# Reading a nanobody interface on a bacterial monooxygenase

The target is an antibiotic biosynthesis monooxygenase from an Actinomycetota bacterium, possibly just one domain of it, and the binder is a nanobody. Every structure and outcome here is computed, and no binding has been measured.

Target sequence: MIVEHALFTIRAGSEADFEAAFEQARLVIATSQGFGSLNLSRCIETPEQYLLLVEWDTLEDHTVGFRESELFVEWRRILSPYFDSLPEVTHFTPLTRS

Starting nanobody: QVQLQESGGGLVQPGGSLRLSCAASGDISSIYAMGWYRQSPGKQRELVATIKRNGKADHVYSVKGRFTISRENAKNAWYLQMNSLKPEDTGVYYCHAVSRGGKQSWGQGTQVTVSS

Computed backbone of the complex, before any changes:
Amino acid sequence: MIVEHALFTIRAGSEADFEAAFEQARLVIATSQGFGSLNLSRCIETPEQYLLLVEWDTLEDHTVGFRESELFVEWRRILSPYFDSLPEVTHFTPLTRS
Amino acid sequence: QVQLQESGGGLVQPGGSLRLSCAASGDISSIYAMGWYRQSPGKQRELVATIKRNGKADHVYSVKGRFTISRENAKNAWYLQMNSLKPEDTGVYYCHAVSRGGKQSWGQGTQVTVSS
Repeated sequence: MIVEHALFTIRAGSEADFEAAFEQARLVIATSQGFGSLNLSRCIETPEQYLLLVEWDTLEDHTVGFRESELFVEWRRILSPYFDSLPEVTHFTPLTRS
Repeated sequence: QVQLQESGGGLVQPGGSLRLSCAASGDISSIYAMGWYRQSPGKQRELVATIKRNGKADHVYSVKGRFTISRENAKNAWYLQMNSLKPEDTGVYYCHAVSRGGKQSWGQGTQVTVSS
């Protein structure tokens, strides 16, 4: 199990519309093989920024299975109109489970 | 290949109900998630509801409490029960499946029209 860390920067004034669109996008990504769970959070200090954390069974489930799929095309179609810039994406191996 | 066939669309009065059905054939063992999309006049298509092989269902907020997705594993079928229909629910409803590798499959669509 790995954690995807995606930082979204949303065009000023589009935050509410982005959040509404995310309701559809979350159902799309949840149909991807190897998807575990997700959490979307809004940055307090910089309210146009959002943190998405996604648990995947393997790194390749995200980077190949999802990112190279028709599901990712749909994900971008739903969300990309609201992005101010490309999402910044990194991956983490969880070390603490308490 | 997965083939999907919808049925159950039609004309209904506001407040009425319809039940959409989808039958899957072909490479059914590859399907691990199922759902319904709709395309309303003048709008882009949107995902309405999903259900995974394990039975976990999810719905967009605008239909939650009115629409219920379900599946019948023995028949390779899934359903959309649509209650309390509104004119805004008018559109073409597409059966949808996700297979291994994230490949999507679509039915031909069934028209749902809600008007008095």

Residues are numbered sequentially along each chain, not by an antibody scheme.

The starting design meets two helical stretches of the target. Along one, the nanobody's Leu47, Thr50, Lys52 and Asp58 cover the target from Arg26 to Thr31, while Tyr32 and Ala33 of CDR1 sit where that helix gives way to a loop. Along the other, CDR3 reaches the target's Glu70 and Leu71, and framework residues Gln44 and Arg45 hydrogen bond to its Arg77.

Each variant is made from, and compared with, the best design so far, called the reference. Edits are always in the nanobody.

## CDR3 and CDR2 against the helices

What does Val98Tyr do? Val98, in CDR3, rests against the target's Thr31 and Leu71.

Prediction: The variant ranks worse. It yields no reliable bound arrangement, so new contacts can't be read, though a large ring may not fit where valine sits.

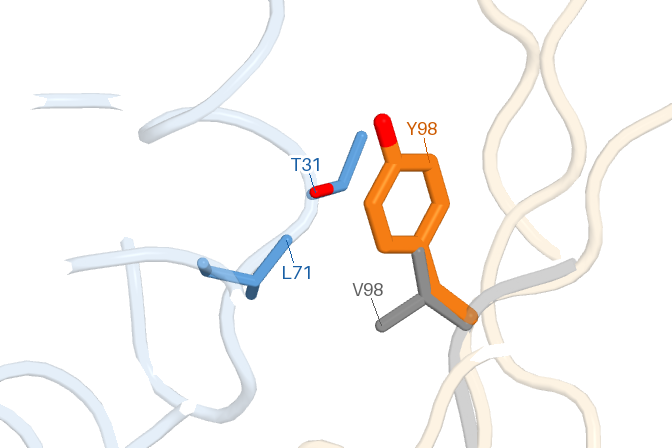
Val98Tyr beside the target's Thr31 and Leu71, with the old side chain in gray, the new one in orange and target residues in blue. Dashes in these pictures mark polar contacts in a single prediction; the text follows the consensus of the predictions, so the two can differ.

What happens with Asp58Ala? This CDR2 aspartate forms a salt bridge with the target's Arg26 and touches Leu27.

Prediction: The edit is predicted to be tolerated, with no real change, and the reference stays. Alanine keeps the Leu27 contact but gives up the salt bridge, which suggests that this charge pair adds little.

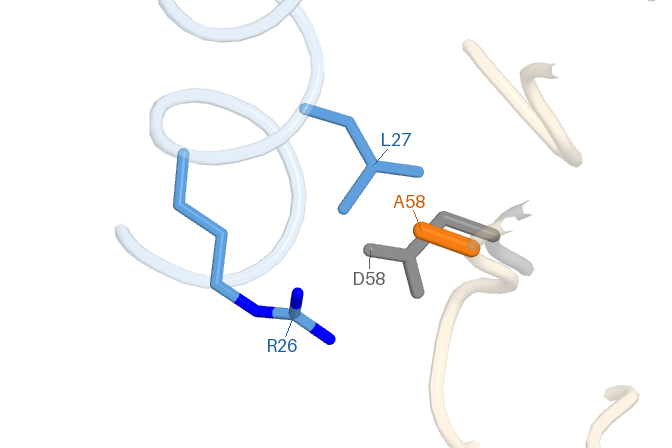
Asp58Ala with the target's Arg26 and Leu27.

How does Val98Met fare? A longer, flexible chain replaces the valine lying against the target's Thr31 and Leu71.

Prediction: Computed binding goes down. As with tyrosine, the complex can't be placed with confidence. Limited room is a plausible cause, but there are no contacts to confirm it.

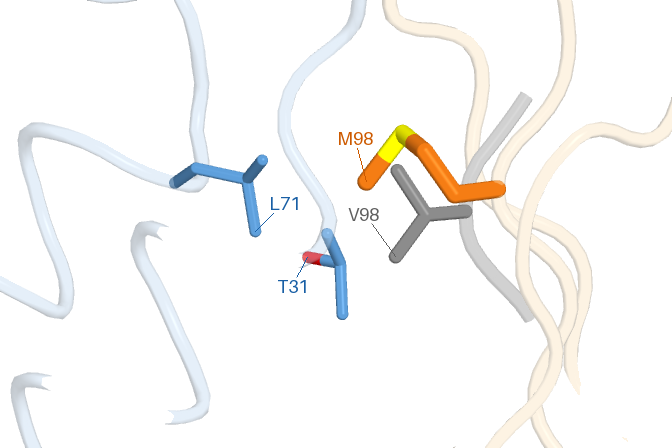
Val98Met with the target's Thr31 and Leu71.

What about Thr50Phe? Thr50, in CDR2, touches only the target's Thr31.

Prediction: This is predicted to boost binding greatly, and it becomes the reference. The ring spreads over the target's Leu27, Ala30 and Thr31, probably burying more of a largely nonpolar helix face. The nanobody's Glu46 and Leu47 also gain contacts with the target's Gln24, so a broader settling of the interface may contribute.

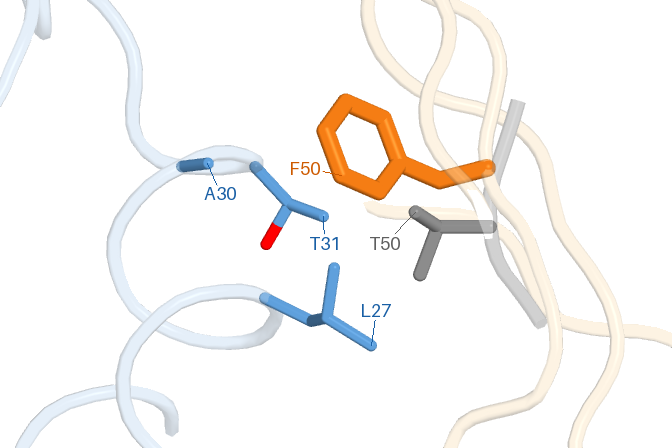
Thr50Phe with the target's Leu27, Ala30 and Thr31.

## CDR3 around the target's Glu70

What follows from Gln104Phe? This CDR3 glutamine touches the target's Leu71 and hydrogen bonds to Glu70 through its own backbone.

Prediction: The variant is predicted to bind more tightly and takes over as the reference, keeping Phe50. The backbone bond survives, and the ring lies against the target's Glu70, Leu71 and Glu74. Leucine and the carbon stems of glutamates likely make a good bed for it. The nanobody's Tyr37 also picks up a hydrogen bond to Glu74.

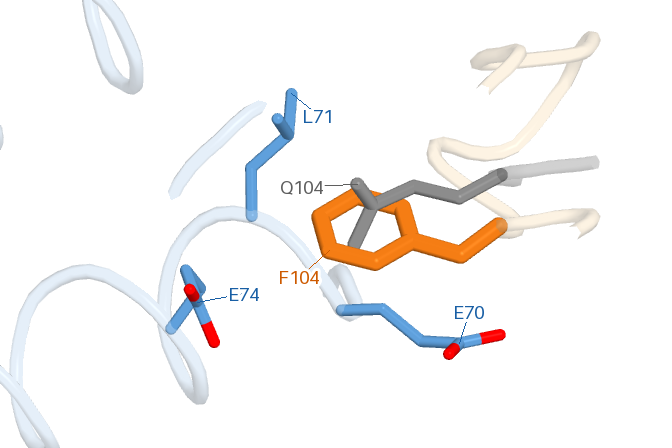
Gln104Phe with the target's Glu70, Leu71 and Glu74.

What is the effect of Gly102Asp? In the reference, Gly102 of CDR3 forms a backbone-to-backbone hydrogen bond with the target's Glu70.

Prediction: It ranks far worse. Aspartate hydrogen bonds to the target's Ser32 and touches Ser69 and Leu71, but the Glu70 bond is gone. Adding a side chain may push the loop out of position.

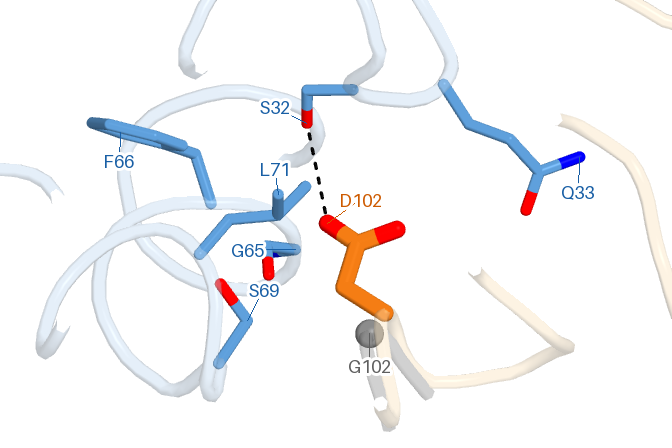
Gly102Asp among the target's Ser32, Gln33, Ser69 and Leu71.

And the opposite charge, Gly102Arg? A long, basic side chain replaces the glycine bonded to the target's Glu70.

Prediction: Computed binding drops steeply. Arginine reaches the target's Val64 and Gly65, the backbone bond disappears, and the nanobody's Tyr37 loses hold of Glu74. Since both charges fare badly, the sign of the charge is unlikely to be the issue.

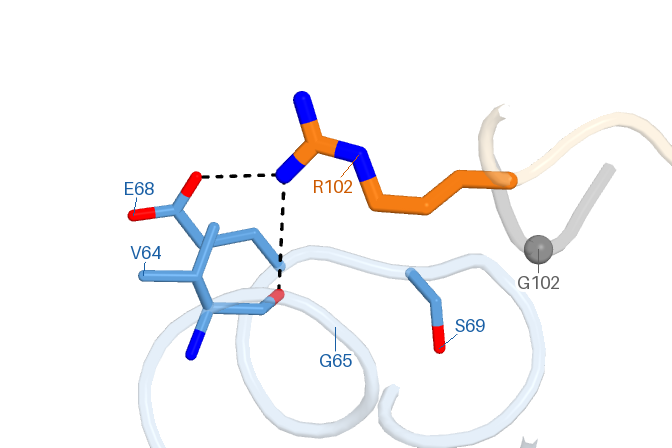
Gly102Arg with the target's Val64, Gly65, Glu68 and Ser69.

Where does Gly102Ser land? It puts a small, neutral side chain on the same backbone partner of the target's Glu70.

Prediction: The edit is predicted to be very damaging. Serine finds no lasting contact, and both it and the nanobody's Phe104 lose their backbone bonds to Glu70. The loop may need a conformation, or a closeness of approach, that only glycine allows.

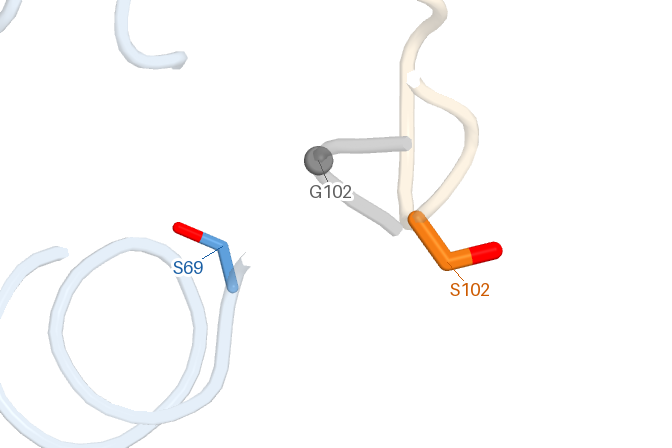
Gly102Ser near the target's Ser69.

## The patch around the target's Thr31

What does the reversal Phe50Thr do, now that Phe104 is present? The ring at position 50 covers the target's Leu27, Ala30 and Thr31.

Prediction: The ranking is about the same, and the reference keeps Phe50. Threonine touches Leu27 and Thr31, while the nanobody's Asp58 and Val60 gain contacts with the target's Leu27 and Glu23. The earlier gain from phenylalanine seems to depend on context. Perhaps Phe104 now steadies the interface enough, but the contacts don't settle this.

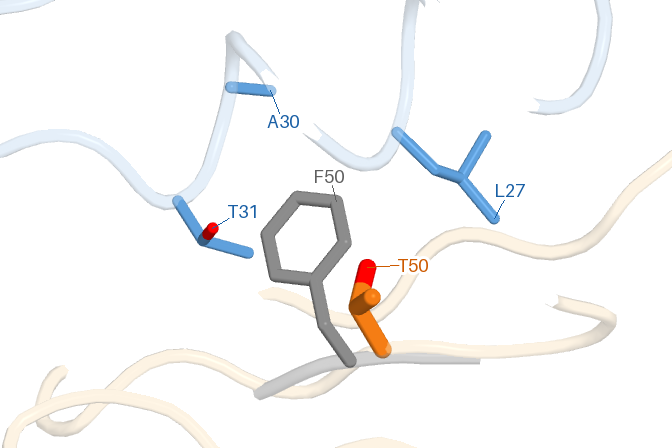
Phe50Thr with the target's Leu27, Ala30 and Thr31.

How does Ala33Thr compare? This CDR1 alanine sits against the target's Thr31.

Prediction: It is predicted to be advantageous, and Thr33 joins Phe50 and Phe104 in the reference. Threonine keeps the contact and adds a hydrogen bond to the backbone of Thr31. Backbone carbonyls at a helix end often lack partners, which likely suits a short hydroxyl-bearing side chain.

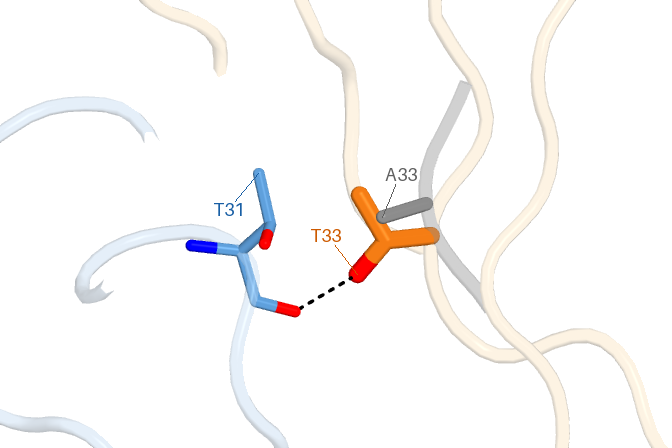
Ala33Thr with the target's Thr31.

## CDR3 and CDR1 near the target's Ser32 and Leu71

What happens with Gly102Asn? A neutral amide replaces the glycine whose backbone pairs with the target's Glu70.

Prediction: The variant is predicted to bind much more weakly. Asparagine hydrogen bonds to the target's Ser32 and to the backbones of Gln33 and Gly65, yet the Glu70 bond is lost. The nanobody's Tyr37 and Arg45 also lose their bonds to Glu74. The new polar contacts apparently can't pay for this disruption.

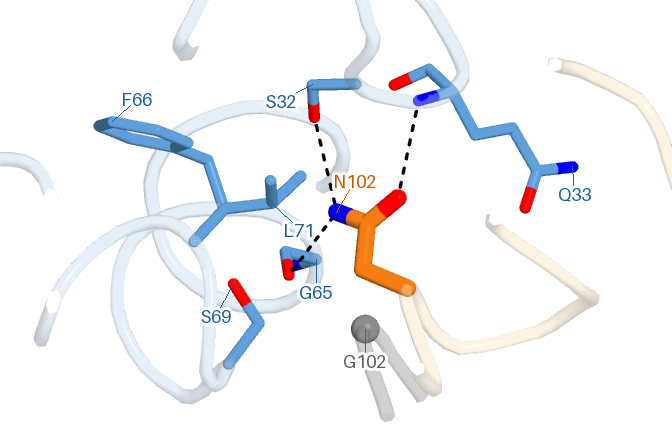
Gly102Asn among the target's Ser32, Gln33, Gly65 and Leu71.

What about a nonpolar residue, Gly102Ile? The starting point is again glycine's backbone bond to the target's Glu70.

Prediction: This ranks far worse. Isoleucine leans on the target's Gly65 and Ser69 without keeping that bond, and the nanobody's Tyr37 and Phe104 each lose a contact with Glu74. Nonpolar bulk seems to unsettle the loop just as polar bulk does.

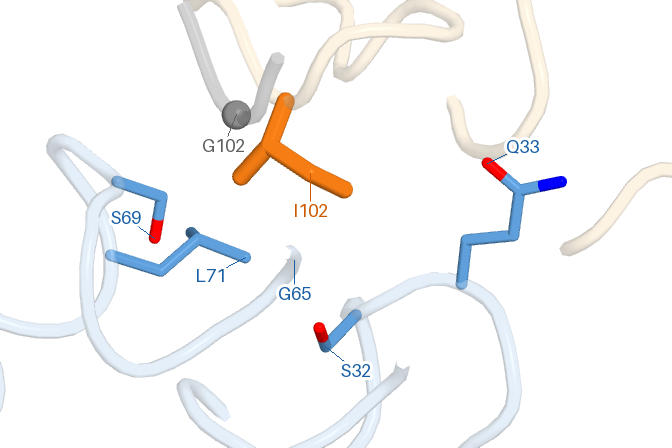
Gly102Ile with the target's Gly65, Ser69 and Leu71.

What does Tyr32Arg do? The nanobody's Tyr32, in CDR1, lies against the target's Ser32 and Gln33.

Prediction: The edit is predicted to diminish binding sharply. Arginine only grazes Gln33. A flat ring probably covers this uncharged stretch of loop in a way that a flexible, charged chain can't.

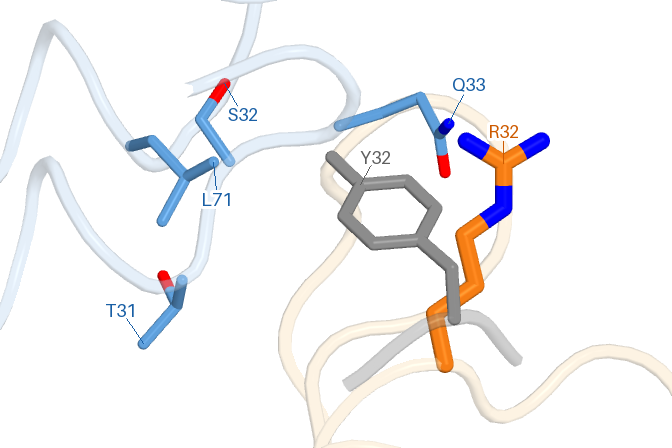
Tyr32Arg with the target's Thr31, Ser32, Gln33 and Leu71.

How does Val98Leu fare? In the current reference, Val98 touches only the target's Leu71.

Prediction: Computed binding goes down. Leucine reaches both Thr31 and Leu71 of the target, but the nanobody's Tyr37 loses its hydrogen bond to Glu74. Taken with tyrosine and methionine, this suggests a space sized for valine, where anything larger disturbs the fit.

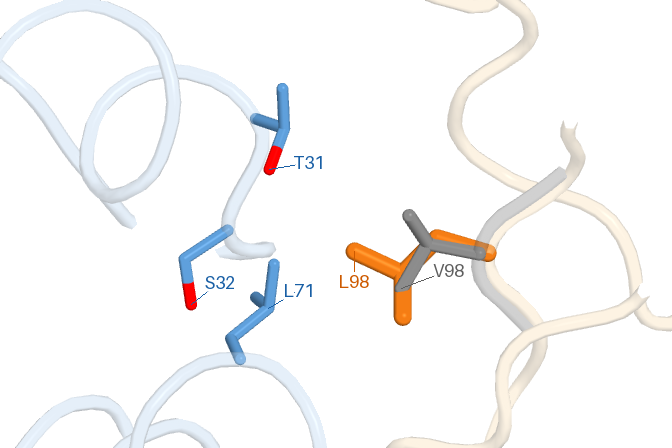
Val98Leu with the target's Thr31, Ser32 and Leu71.

What comes of Gly102Glu? A long acidic side chain replaces the glycine that bonds to the backbone of the target's Glu70.

Prediction: It is predicted to be highly damaging. Glutamate hydrogen bonds to the target's Ser32 and the Gln33 backbone, and touches Gly65, Ser69 and Leu71. The Glu70 bond is lost, as with every replacement here, so backbone placement probably matters more than extra contacts.

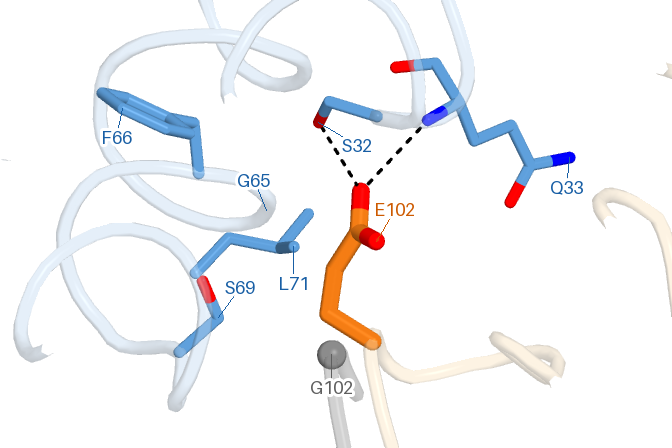
Gly102Glu among the target's Ser32, Gln33, Gly65, Ser69 and Leu71.

## CDR2 along the target's Leu27

What does an added hydroxyl do in Phe50Tyr? Phe50 lies across the target's Leu27, Ala30 and Thr31.

Prediction: The variant ranks worse. Tyrosine touches the same residues, while the nanobody's Tyr61 loses a backbone bond to the target's Glu23 and its Glu46 gains a hydrogen bond to Gln24. The hydroxyl finds no partner on the target and may be awkward to fit, though the contacts give no clear explanation.

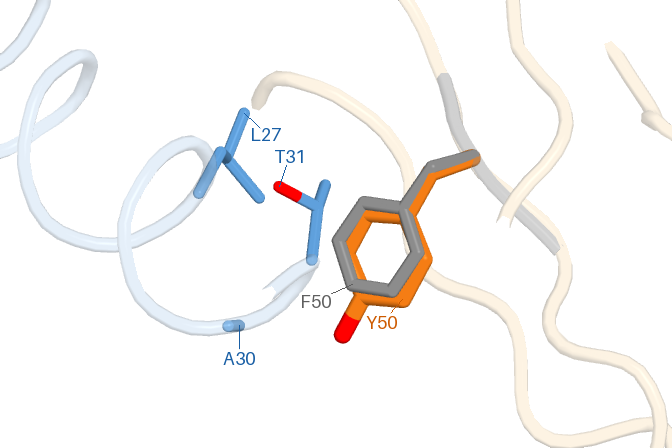
Phe50Tyr with the target's Leu27, Ala30 and Thr31.

What is the effect of Asp58Glu? It lengthens the acid that pairs with the target's Arg26 and touches Leu27.

Prediction: Computed binding is essentially unchanged, and the reference stays. Glutamate keeps the salt bridge and drops the Leu27 contact. Alanine made the opposite trade with the same result, so this position appears forgiving.

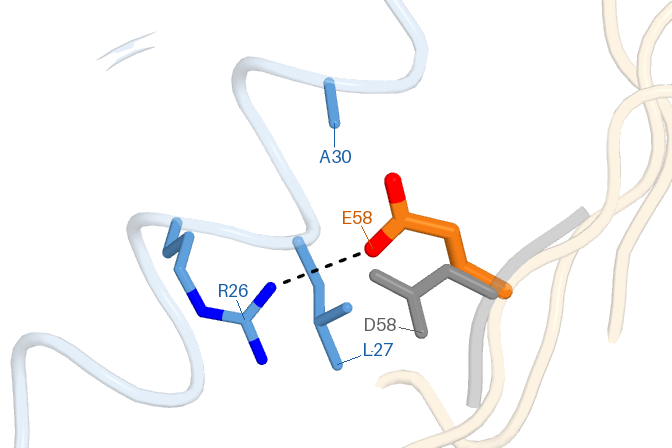
Asp58Glu with the target's Arg26, Leu27 and Ala30.

## The whole complex

The best design carries Ala33Thr, Thr50Phe and Gln104Phe. It ranks far better than the start, and its interface is predicted with confidence.

Final nanobody: QVQLQESGGGLVQPGGSLRLSCAASGDISSIYTMGWYRQSPGKQRELVAFIKRNGKADHVYSVKGRFTISRENAKNAWYLQMNSLKPEDTGVYYCHAVSRGGKFSWGQGTQVTVSS

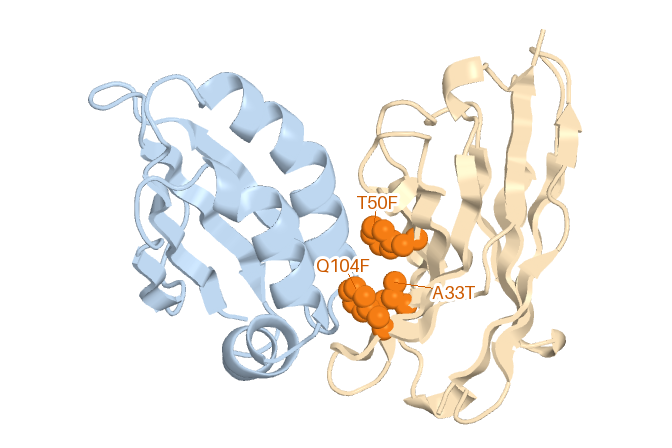
The final complex, with the target in pale blue, the nanobody in pale orange and the side chains that differ from the start as orange spheres.

## What this target wants

Around the target's Glu70, Leu71 and Glu74, the predictions favor a close-fitting CDR3: glycine at 102 for the backbone bond, compact valine at 98, and phenylalanine over glutamine at 104. The framework's Tyr37, Gln44 and Arg45 bond to the target's Glu74 and Arg77 alongside, though they are never edited here.

At the target's Thr31, Ser32 and Gln33, the predictions favor the nanobody's Tyr32 ring and a threonine at 33 that can bond to the backbone. Over the target's Leu27 and Ala30, phenylalanine at 50 is a good choice, although threonine does about as well once Phe104 is in place. Position 58 accepts aspartate, glutamate or alanine, so a salt bridge to the target's Arg26 looks optional.

In the nanobody, the predictions argue against larger residues at 98, arginine at 32, tyrosine at 50 and every side chain tried at 102, even those that make new hydrogen bonds.